The target is an anti-sigma factor antagonist from Catellatospora.

Target sequence: MAVADDRVTHTTVVHGDVCRVELVGDIDMAVTEDLAGWLTTAIDTTGCRLLELDLSQTLFLDSTGITALLRVRQYADGRGVGFKCVDPAPFVRRIFDVTGVTPYLT

Starting nanobody, numbered sequentially along the chain: EVQLQASGGGFVQPGGSLRLSCAASGATFSNALMGWFRQAPGKEREFVSAIVSGRPTQHYYADSVKGRFTISRDNSKNTVYLQMNSLRAEDTATYYCAWNPKGTLNPDDAYWGQGTQVTVSS

Modelled complex:
Amino acid sequence: MAVADDRVTHTTVVHGDVCRVELVGDIDMAVTEDLAGWLTTAIDTTGCRLLELDLSQTLFLDSTGITALLRVRQYADGRGVGFKCVDPAPFVRRIFDVTGVTPYLT
Amino acid sequence: EVQLQASGGGFVQPGGSLRLSCAASGATFSNALMGWFRQAPGKEREFVSAIVSGRPTQHYYADSVKGRFTISRDNSKNTVYLQMNSLRAEDTATYYCAWNPKGTLNPDDAYWGQGTQVTVSS
């Protein structure tokens, strides 16, 4: 039973050397620093070669959230770990496309 | 001295449930990982589930058990629990409690309890 942020919950699933973090909730300024911490901690805890962030249940992402995801990408790169977002909902996918981060986050 | 006491194993039919407990003494949970691994005869020990103390506490599951098993912890009792639902024959194994002061899943850094047997009859 997780003690989680009021608006976002997450669970990490391990399959071989792939680690997938499943989020339920929206990513905005209120959770951005917590999100980065969850993801970087998952990298360190699991020792995975690829960290996937499942965004299928995230309907909103703002610019602060994009910045945090890019910081996680840099953290992962420094450790030889791949990082990508998987299954973004249509609105989030559009935001990735128009901001130009799709090749770095997917 | 870190001591880990695992209990709660037994025999159960497919689809059944069991709850494992692991009580720890001499261990601190701050920045540490507590979790469960399992080993079936002739196979390597494999990760099942883990919980890491933090803000918030983080939960980890092997893909093969996600949605069926739930890990939880009672900090006041230094005890971690694994609720195992919808059990299948492939869940048959000896289940080991682990404590890792480095907060990782690396088994080489972990302290291990004695195993508890879970047998799911087919």

Nothing here has been made or tested; all structures and binding effects are predictions.

The first variant is p.Pro101Arg + p.Leu105Phe, in the binder's CDR3. Pro101 has no steady contact, while Leu105 packs on target Thr46 and shares a backbone hydrogen bond with Thr45. The model says the pair likely diminishes binding, so the starting design remains the template. Phe105 keeps the bond and reaches target Val14, and Arg101 finds no partner. These contacts do not explain the loss.

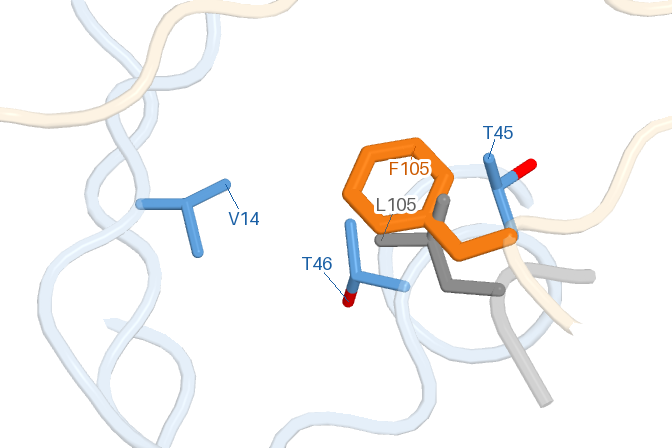
p.Leu105Phe near target Val14, Thr45 and Thr46, with old side chains gray, new ones orange and target residues blue. Dashes in these pictures mark polar contacts in a single prediction; the text follows the consensus of the predictions, so the two can differ.

Next is p.Leu33Tyr + p.Gln58Tyr + p.Thr104Pro. Leu33 in CDR1 grazes target Thr45, and Thr104 rests against it. Gln58 in CDR2 packs on target Thr41 and hydrogen-bonds to the Trp38 backbone. The predicted call is much reduced binding. No reliable pose emerges; two new rings and a stiffer loop may fit this helix poorly.

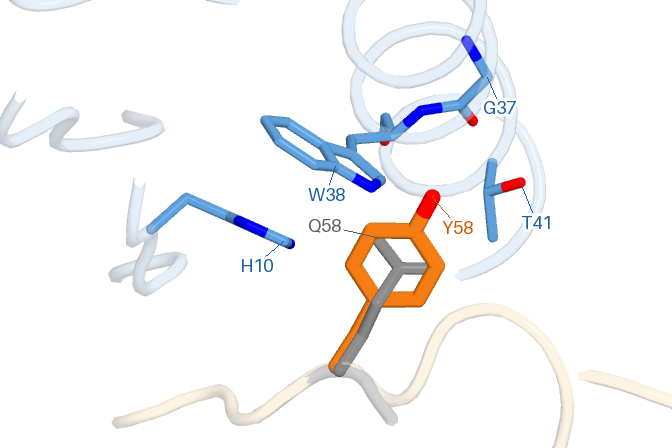
p.Gln58Tyr overlaid on the template's pose, near target His10, Gly37, Trp38 and Thr41.

p.Thr104Leu + p.Leu105Asn changes adjacent residues lying against target Thr45 and Thr46. With these in place, the binder is predicted to fall far short of the template. Its placement is uncertain, though polar asparagine is plausibly a poor substitute for leucine's packing.

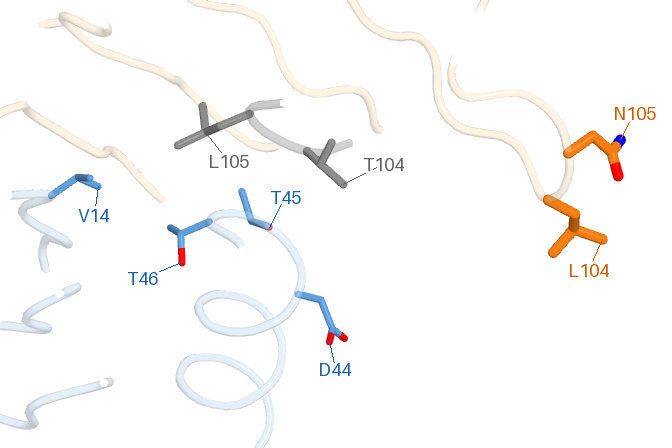
p.Thr104Leu + p.Leu105Asn overlaid on the template's pose, near target Val14 and Asp44 to Thr46.

In p.Leu33Tyr + p.Thr57Trp + p.His59Tyr, Leu33 starts at the edge of target Thr45, CDR2's Thr57 has no lasting contact, and His59 pairs its backbone with target Thr12. The modelled binder holds the target less firmly. Tyr59 keeps the pairing and packs on target Thr11, Trp57 brushes His10, and Tyr33 loses touch. Binder Asp63 also gains a hydrogen bond to target His15, so the contacts offer no clear cause.

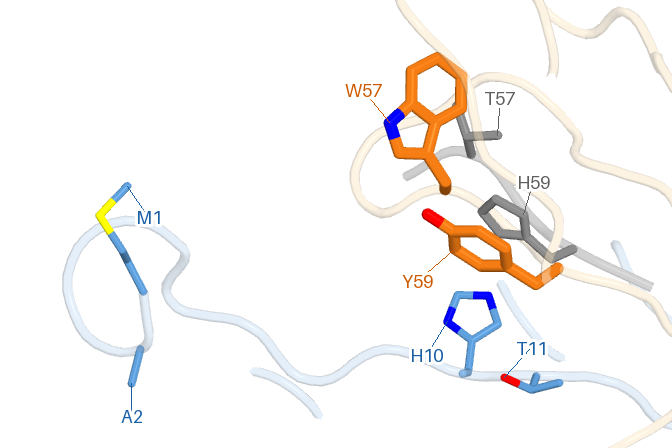
p.His59Tyr and p.Thr57Trp near target Met1, Ala2, His10 and Thr11.

p.Gln58Arg + p.Gly103Ala + p.Leu105Ala alters Gln58, on target Trp38 and Thr41, and two residues whose backbones bond to target Thr45. Compared with the template, it produces far looser predicted binding, with no dependable pose. Lost leucine packing or the long, charged arginine could be responsible.

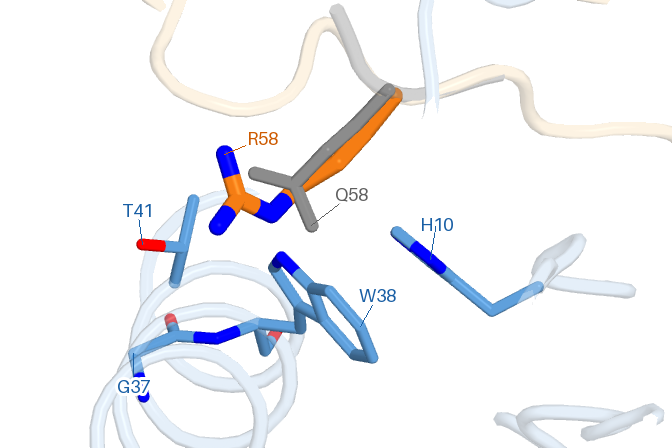
p.Gln58Arg overlaid on the template's pose, near target His10, Gly37, Trp38 and Thr41.

p.Leu33Ser + p.Gly103Met + p.Leu105Phe replaces three residues around target Thr45, one grazing it and two bonding through their backbones. According to the model, this likely diminishes binding sharply. The complex is unresolved, but added bulk in CDR3 may disturb those bonds.

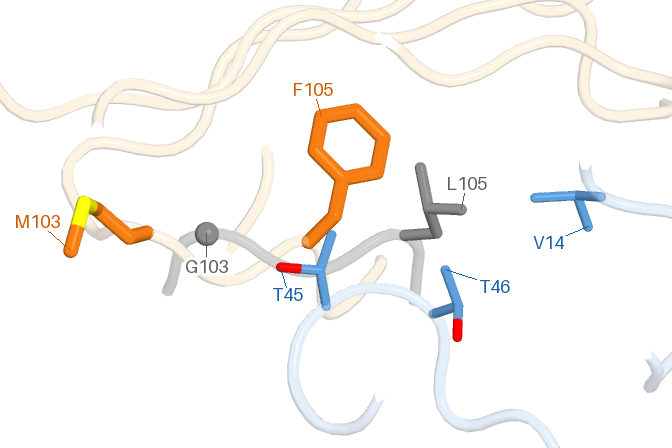
p.Leu105Phe and p.Gly103Met overlaid on the template's pose, near target Val14, Thr45 and Thr46.

p.His59Gln + p.Leu105Glu changes the backbone partners of target Thr12 and Thr45. The prediction is greatly reduced binding, and no convincing pose forms. Burying glutamate's charge where leucine meets target Thr46 would probably be costly.

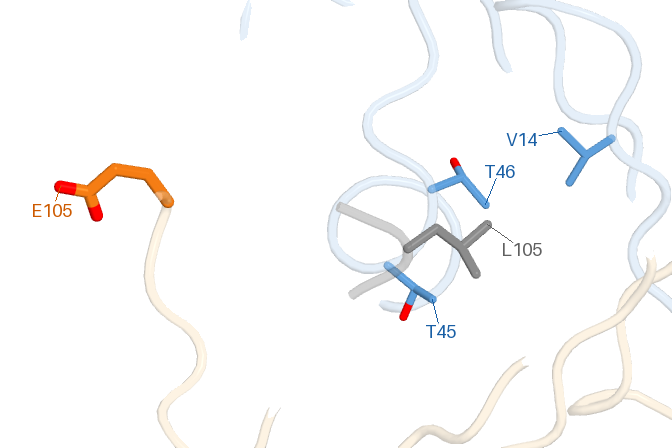
p.Leu105Glu overlaid on the template's pose, near target Val14, Thr45 and Thr46.

p.Pro56Gly + p.Gly103Pro removes a CDR2 proline that packs on target Trp38 and adds one where the CDR3 backbone bonds to Thr45. With both in place, the binder is predicted to outperform the template, and replaces it. Gly56 just reaches target Asp5, Gln58 now packs on Trp38, and Pro103 keeps the bond, though Thr104's packing fades. A freer CDR2, a stiffer CDR3 or both may help.

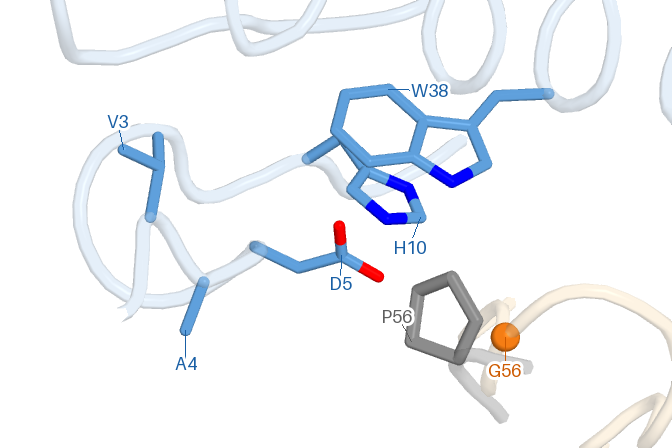
p.Pro56Gly near target Val3, Ala4, Asp5, His10 and Trp38.

p.Val52Leu + p.Arg55Tyr + p.Gln58Phe lies within CDR2. Val52 skims target Thr41 and Thr45, Arg55 skims Asp34, and Gln58 packs on His10, Trp38 and Thr41 while bonding to the Trp38 backbone. The binder is expected to hold less firmly. Leu52 stays marginal, Tyr55 hydrogen-bonds to target Asp34, and Phe58 packs but cannot make glutamine's bond. Binder His59 and Tyr60 gain hydrogen bonds, but Tyr60 leaves target Ala42 and Pro103 loses its bond to Thr45, suggesting that extra bulk shifts the fit.

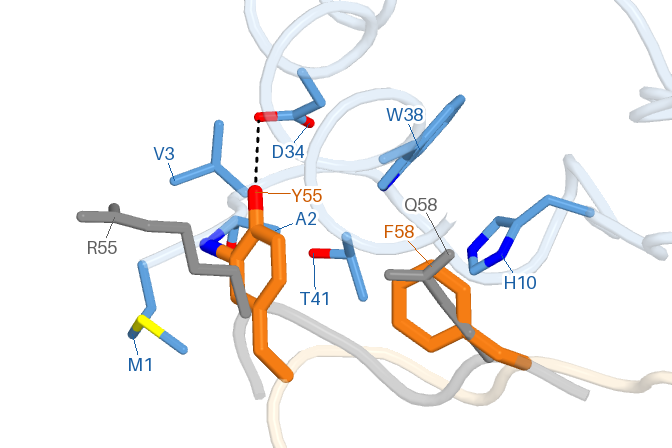
p.Gln58Phe and p.Arg55Tyr near target Met1 to Val3, His10, Asp34, Trp38 and Thr41.

In p.Lys102Arg + p.Thr104Gly + p.Leu105Phe, Lys102 has no regular partner, Thr104 grazes target Thr45, and Leu105 sits on Thr45 and Thr46. Relative to the template, predicted binding is much looser. No trustworthy pose results; a flexible glycine beside a larger ring may unsettle CDR3.

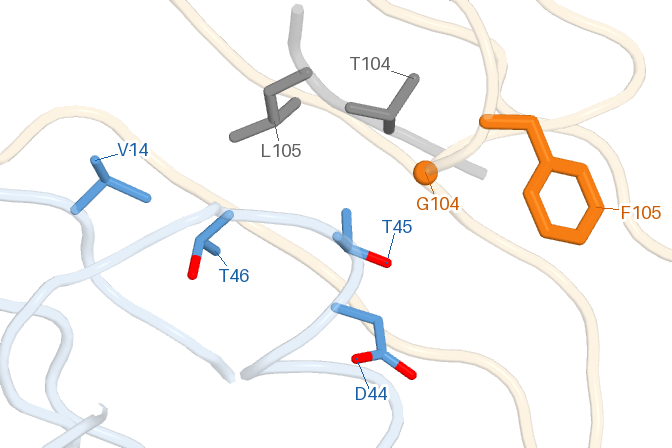
p.Leu105Phe and p.Thr104Gly overlaid on the template's pose, near target Val14 and Asp44 to Thr46.

p.Arg55Phe + p.Gln58Leu + p.Pro103Ala changes the light contact with target Asp34, the residue spanning His10, Trp38 and Thr41, and a backbone link to Thr45. The model indicates that it likely enhances binding, making this the template. Phe55 packs on target Gly37 and bonds through its backbone to Trp38. Leu58 covers Trp38 and Thr41, and Ala103 retains the link. Glycine leaves an open patch of helix that may suit a flat ring, though no substitution is isolated.

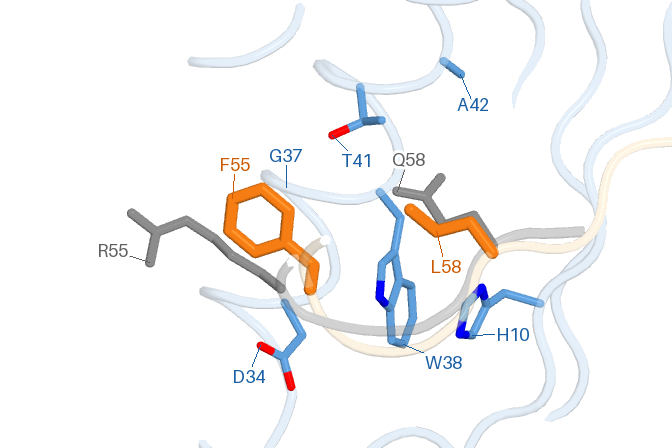
p.Gln58Leu and p.Arg55Phe near target His10, Asp34, Gly37, Trp38, Thr41 and Ala42.

p.Val52His + p.Thr57Tyr + p.Thr104Tyr alters three glancing contacts: Val52 with target Thr41 and Thr45, Thr57 with His10, and Thr104 with Asp44 and Thr45. The predicted verdict is far weaker binding, with the pose in doubt. These margins may lack room for rings.

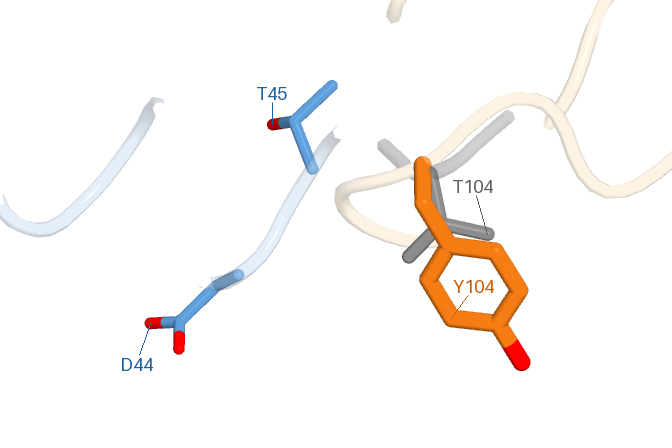
p.Thr104Tyr overlaid on the template's pose, near target Asp44 and Thr45.

p.Leu33Arg + p.Leu58Ala replaces one leucine bordering target Thr45 and another packed on Trp38 and Thr41. With these substitutions, the binder is expected to underperform the template badly. Its position is unclear, but alanine would cover less of the helix, and arginine may not fit.

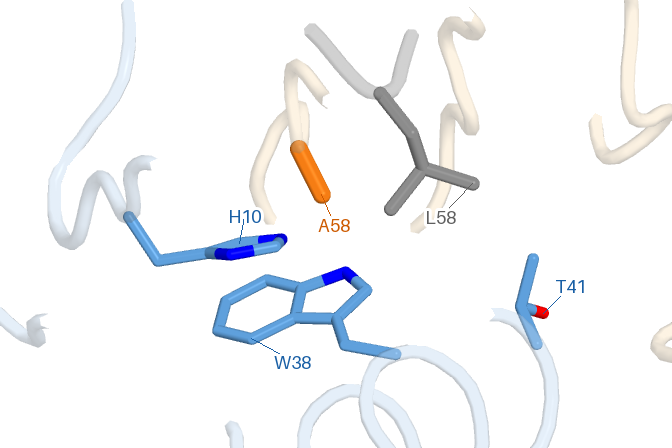
p.Leu58Ala near target His10, Trp38 and Thr41.

p.Val52Leu + p.Thr104Tyr + p.Leu105Phe enlarges two residues that skim target Thr45 and the leucine resting on Thr46. The computed hold is much less firm. The model settles on no pose, perhaps because of crowding around Thr45.

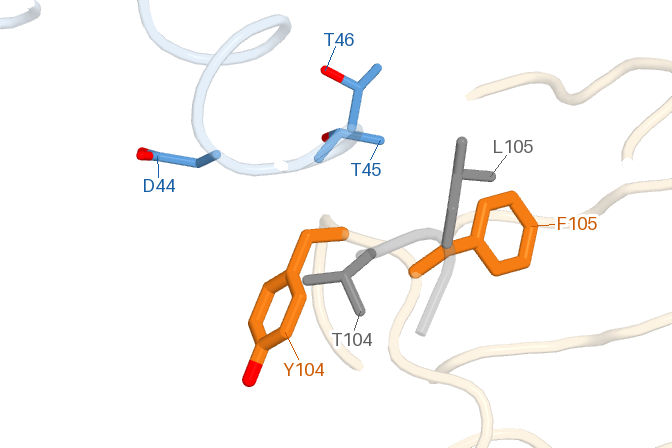
p.Thr104Tyr and p.Leu105Phe overlaid on the template's pose, near target Asp44 to Thr46.

p.Ala32Ser + p.Leu58Gln changes a CDR1 residue without steady contact and the leucine on target Trp38 and Thr41. It produces roughly equivalent predicted binding, and the template stays. Ser32 remains free, while Gln58 keeps both contacts and adds target His10. A medium-sized side chain appears to serve here, whether polar or not.

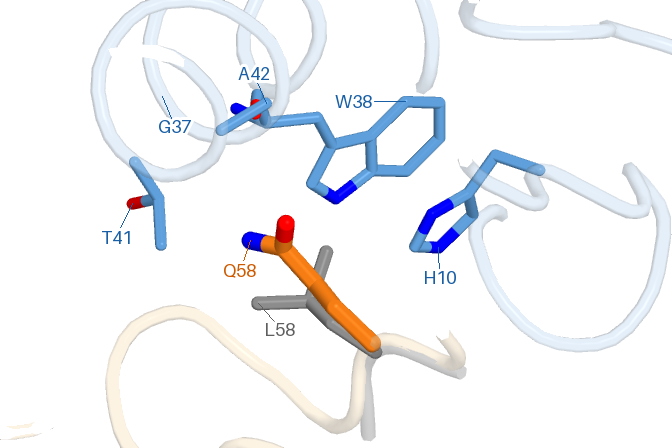
p.Leu58Gln near target His10, Gly37, Trp38, Thr41 and Ala42.

p.Leu33Phe + p.Phe55Met + p.Leu105Thr affects Leu33 beside target Thr45, Phe55 on Gly37 and Trp38, and Leu105 on Thr45 and Thr46. From what the model says, binding likely drops steeply. No credible pose appears; packing may suffer at both CDR2 and CDR3.

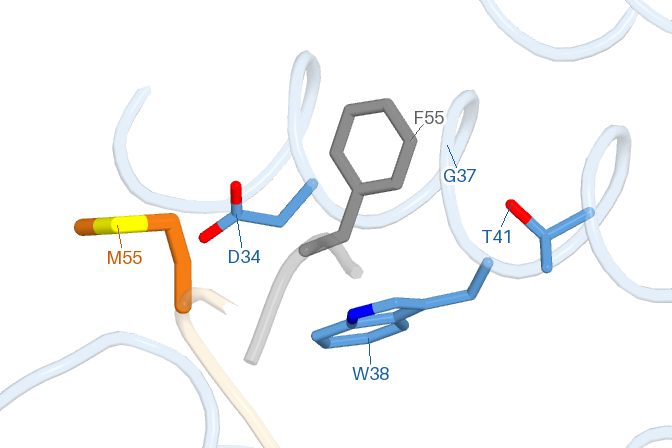
p.Phe55Met overlaid on the template's pose, near target Asp34, Gly37, Trp38 and Thr41.

p.Leu58Phe + p.Thr104Gln + p.Leu105Phe enlarges Leu58 on target Trp38 and Thr41, Thr104 beside Asp44 and Thr45, and Leu105 on Thr46. The predicted call is heavily reduced binding. Phe58 adds target His10, Phe105 adds Val14 and Gln104 stays peripheral, but Phe55 loses its backbone bond to Trp38. The larger rings may nudge the binder out of position.

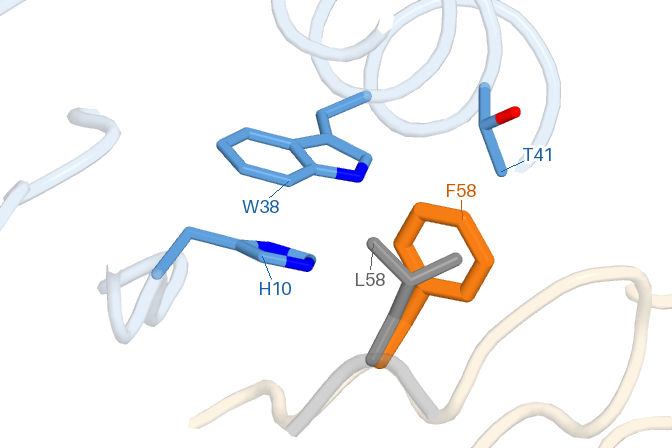
p.Leu58Phe near target His10, Trp38 and Thr41.

p.Leu58Gln + p.Ala103Pro + p.Thr104Ser changes Leu58 on target Trp38 and Thr41, Ala103 bonded to Thr45, and Thr104 grazing Asp44 and Thr45. With these in place, the binder is predicted to surpass the template, and takes its place. Gln58 adds target His10, Pro103 keeps the bond, Ser104 brushes Thr45, and binder Tyr60 gains a hydrogen bond to the target's Ala42 backbone. Since p.Leu58Gln was about neutral alongside p.Ala32Ser, the gain may come from a stiffer, slimmer CDR3.

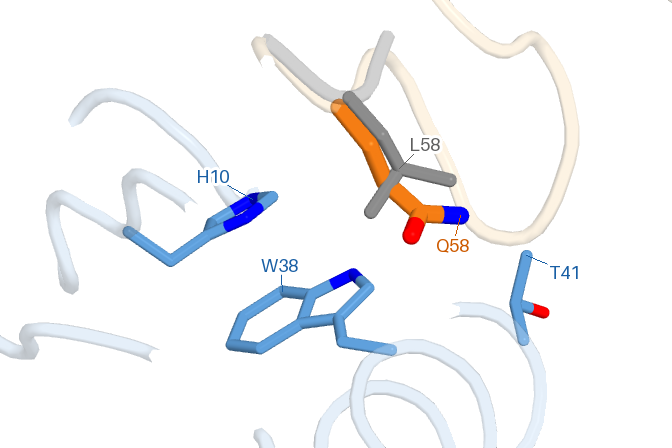
p.Leu58Gln near target His10, Trp38 and Thr41.

This variant is the best overall, with a confidently modelled interface and far better predicted binding than the start. It carries p.Arg55Phe + p.Pro56Gly + p.Gly103Pro + p.Thr104Ser.

Final sequence: EVQLQASGGGFVQPGGSLRLSCAASGATFSNALMGWFRQAPGKEREFVSAIVSGFGTQHYYADSVKGRFTISRDNSKNTVYLQMNSLRAEDTATYYCAWNPKPSLNPDDAYWGQGTQVTVSS

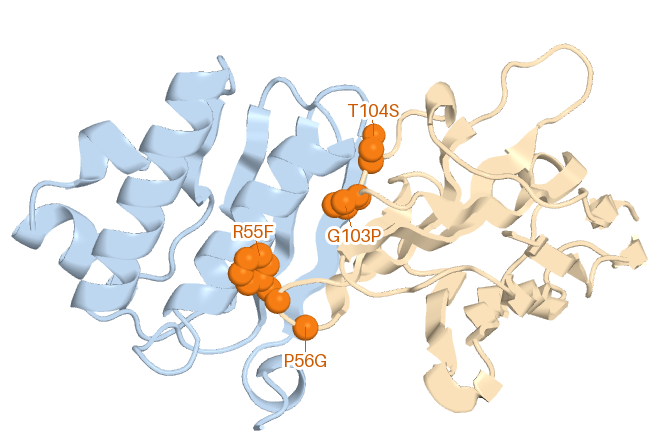
The final complex, with the target pale blue, the binder pale orange and side chains that differ from the start as orange spheres.

The predictions favor a binder that grips both a strand and a helix of this target. Along the strand, binder His59, Tyr61 and Asp63 pair backbones with target Thr12 and Val14, Phe47 packs on Val14, and Lys66 forms a salt bridge with nearby Glu22. Binder Tyr60 spans strand and helix, from target Thr12 to Ala42, Thr45 and Thr46. Of these, only His59 was varied.

On the helix, the predictions favor phenylalanine at binder position 55 over target Gly37, glycine at 56, and glutamine or leucine at 58 against target Trp38 and Thr41. In CDR3 they favor proline at 103, a small polar residue at 104 and leucine at 105, preserving the backbone bonds to target Thr45. They disfavor aromatic rings at 58, added bulk at 52, 57 or 104, and replacing Leu33 or Leu105. Every variant with such a change fared worse, even when it added contacts, although each carried other substitutions that may share the blame.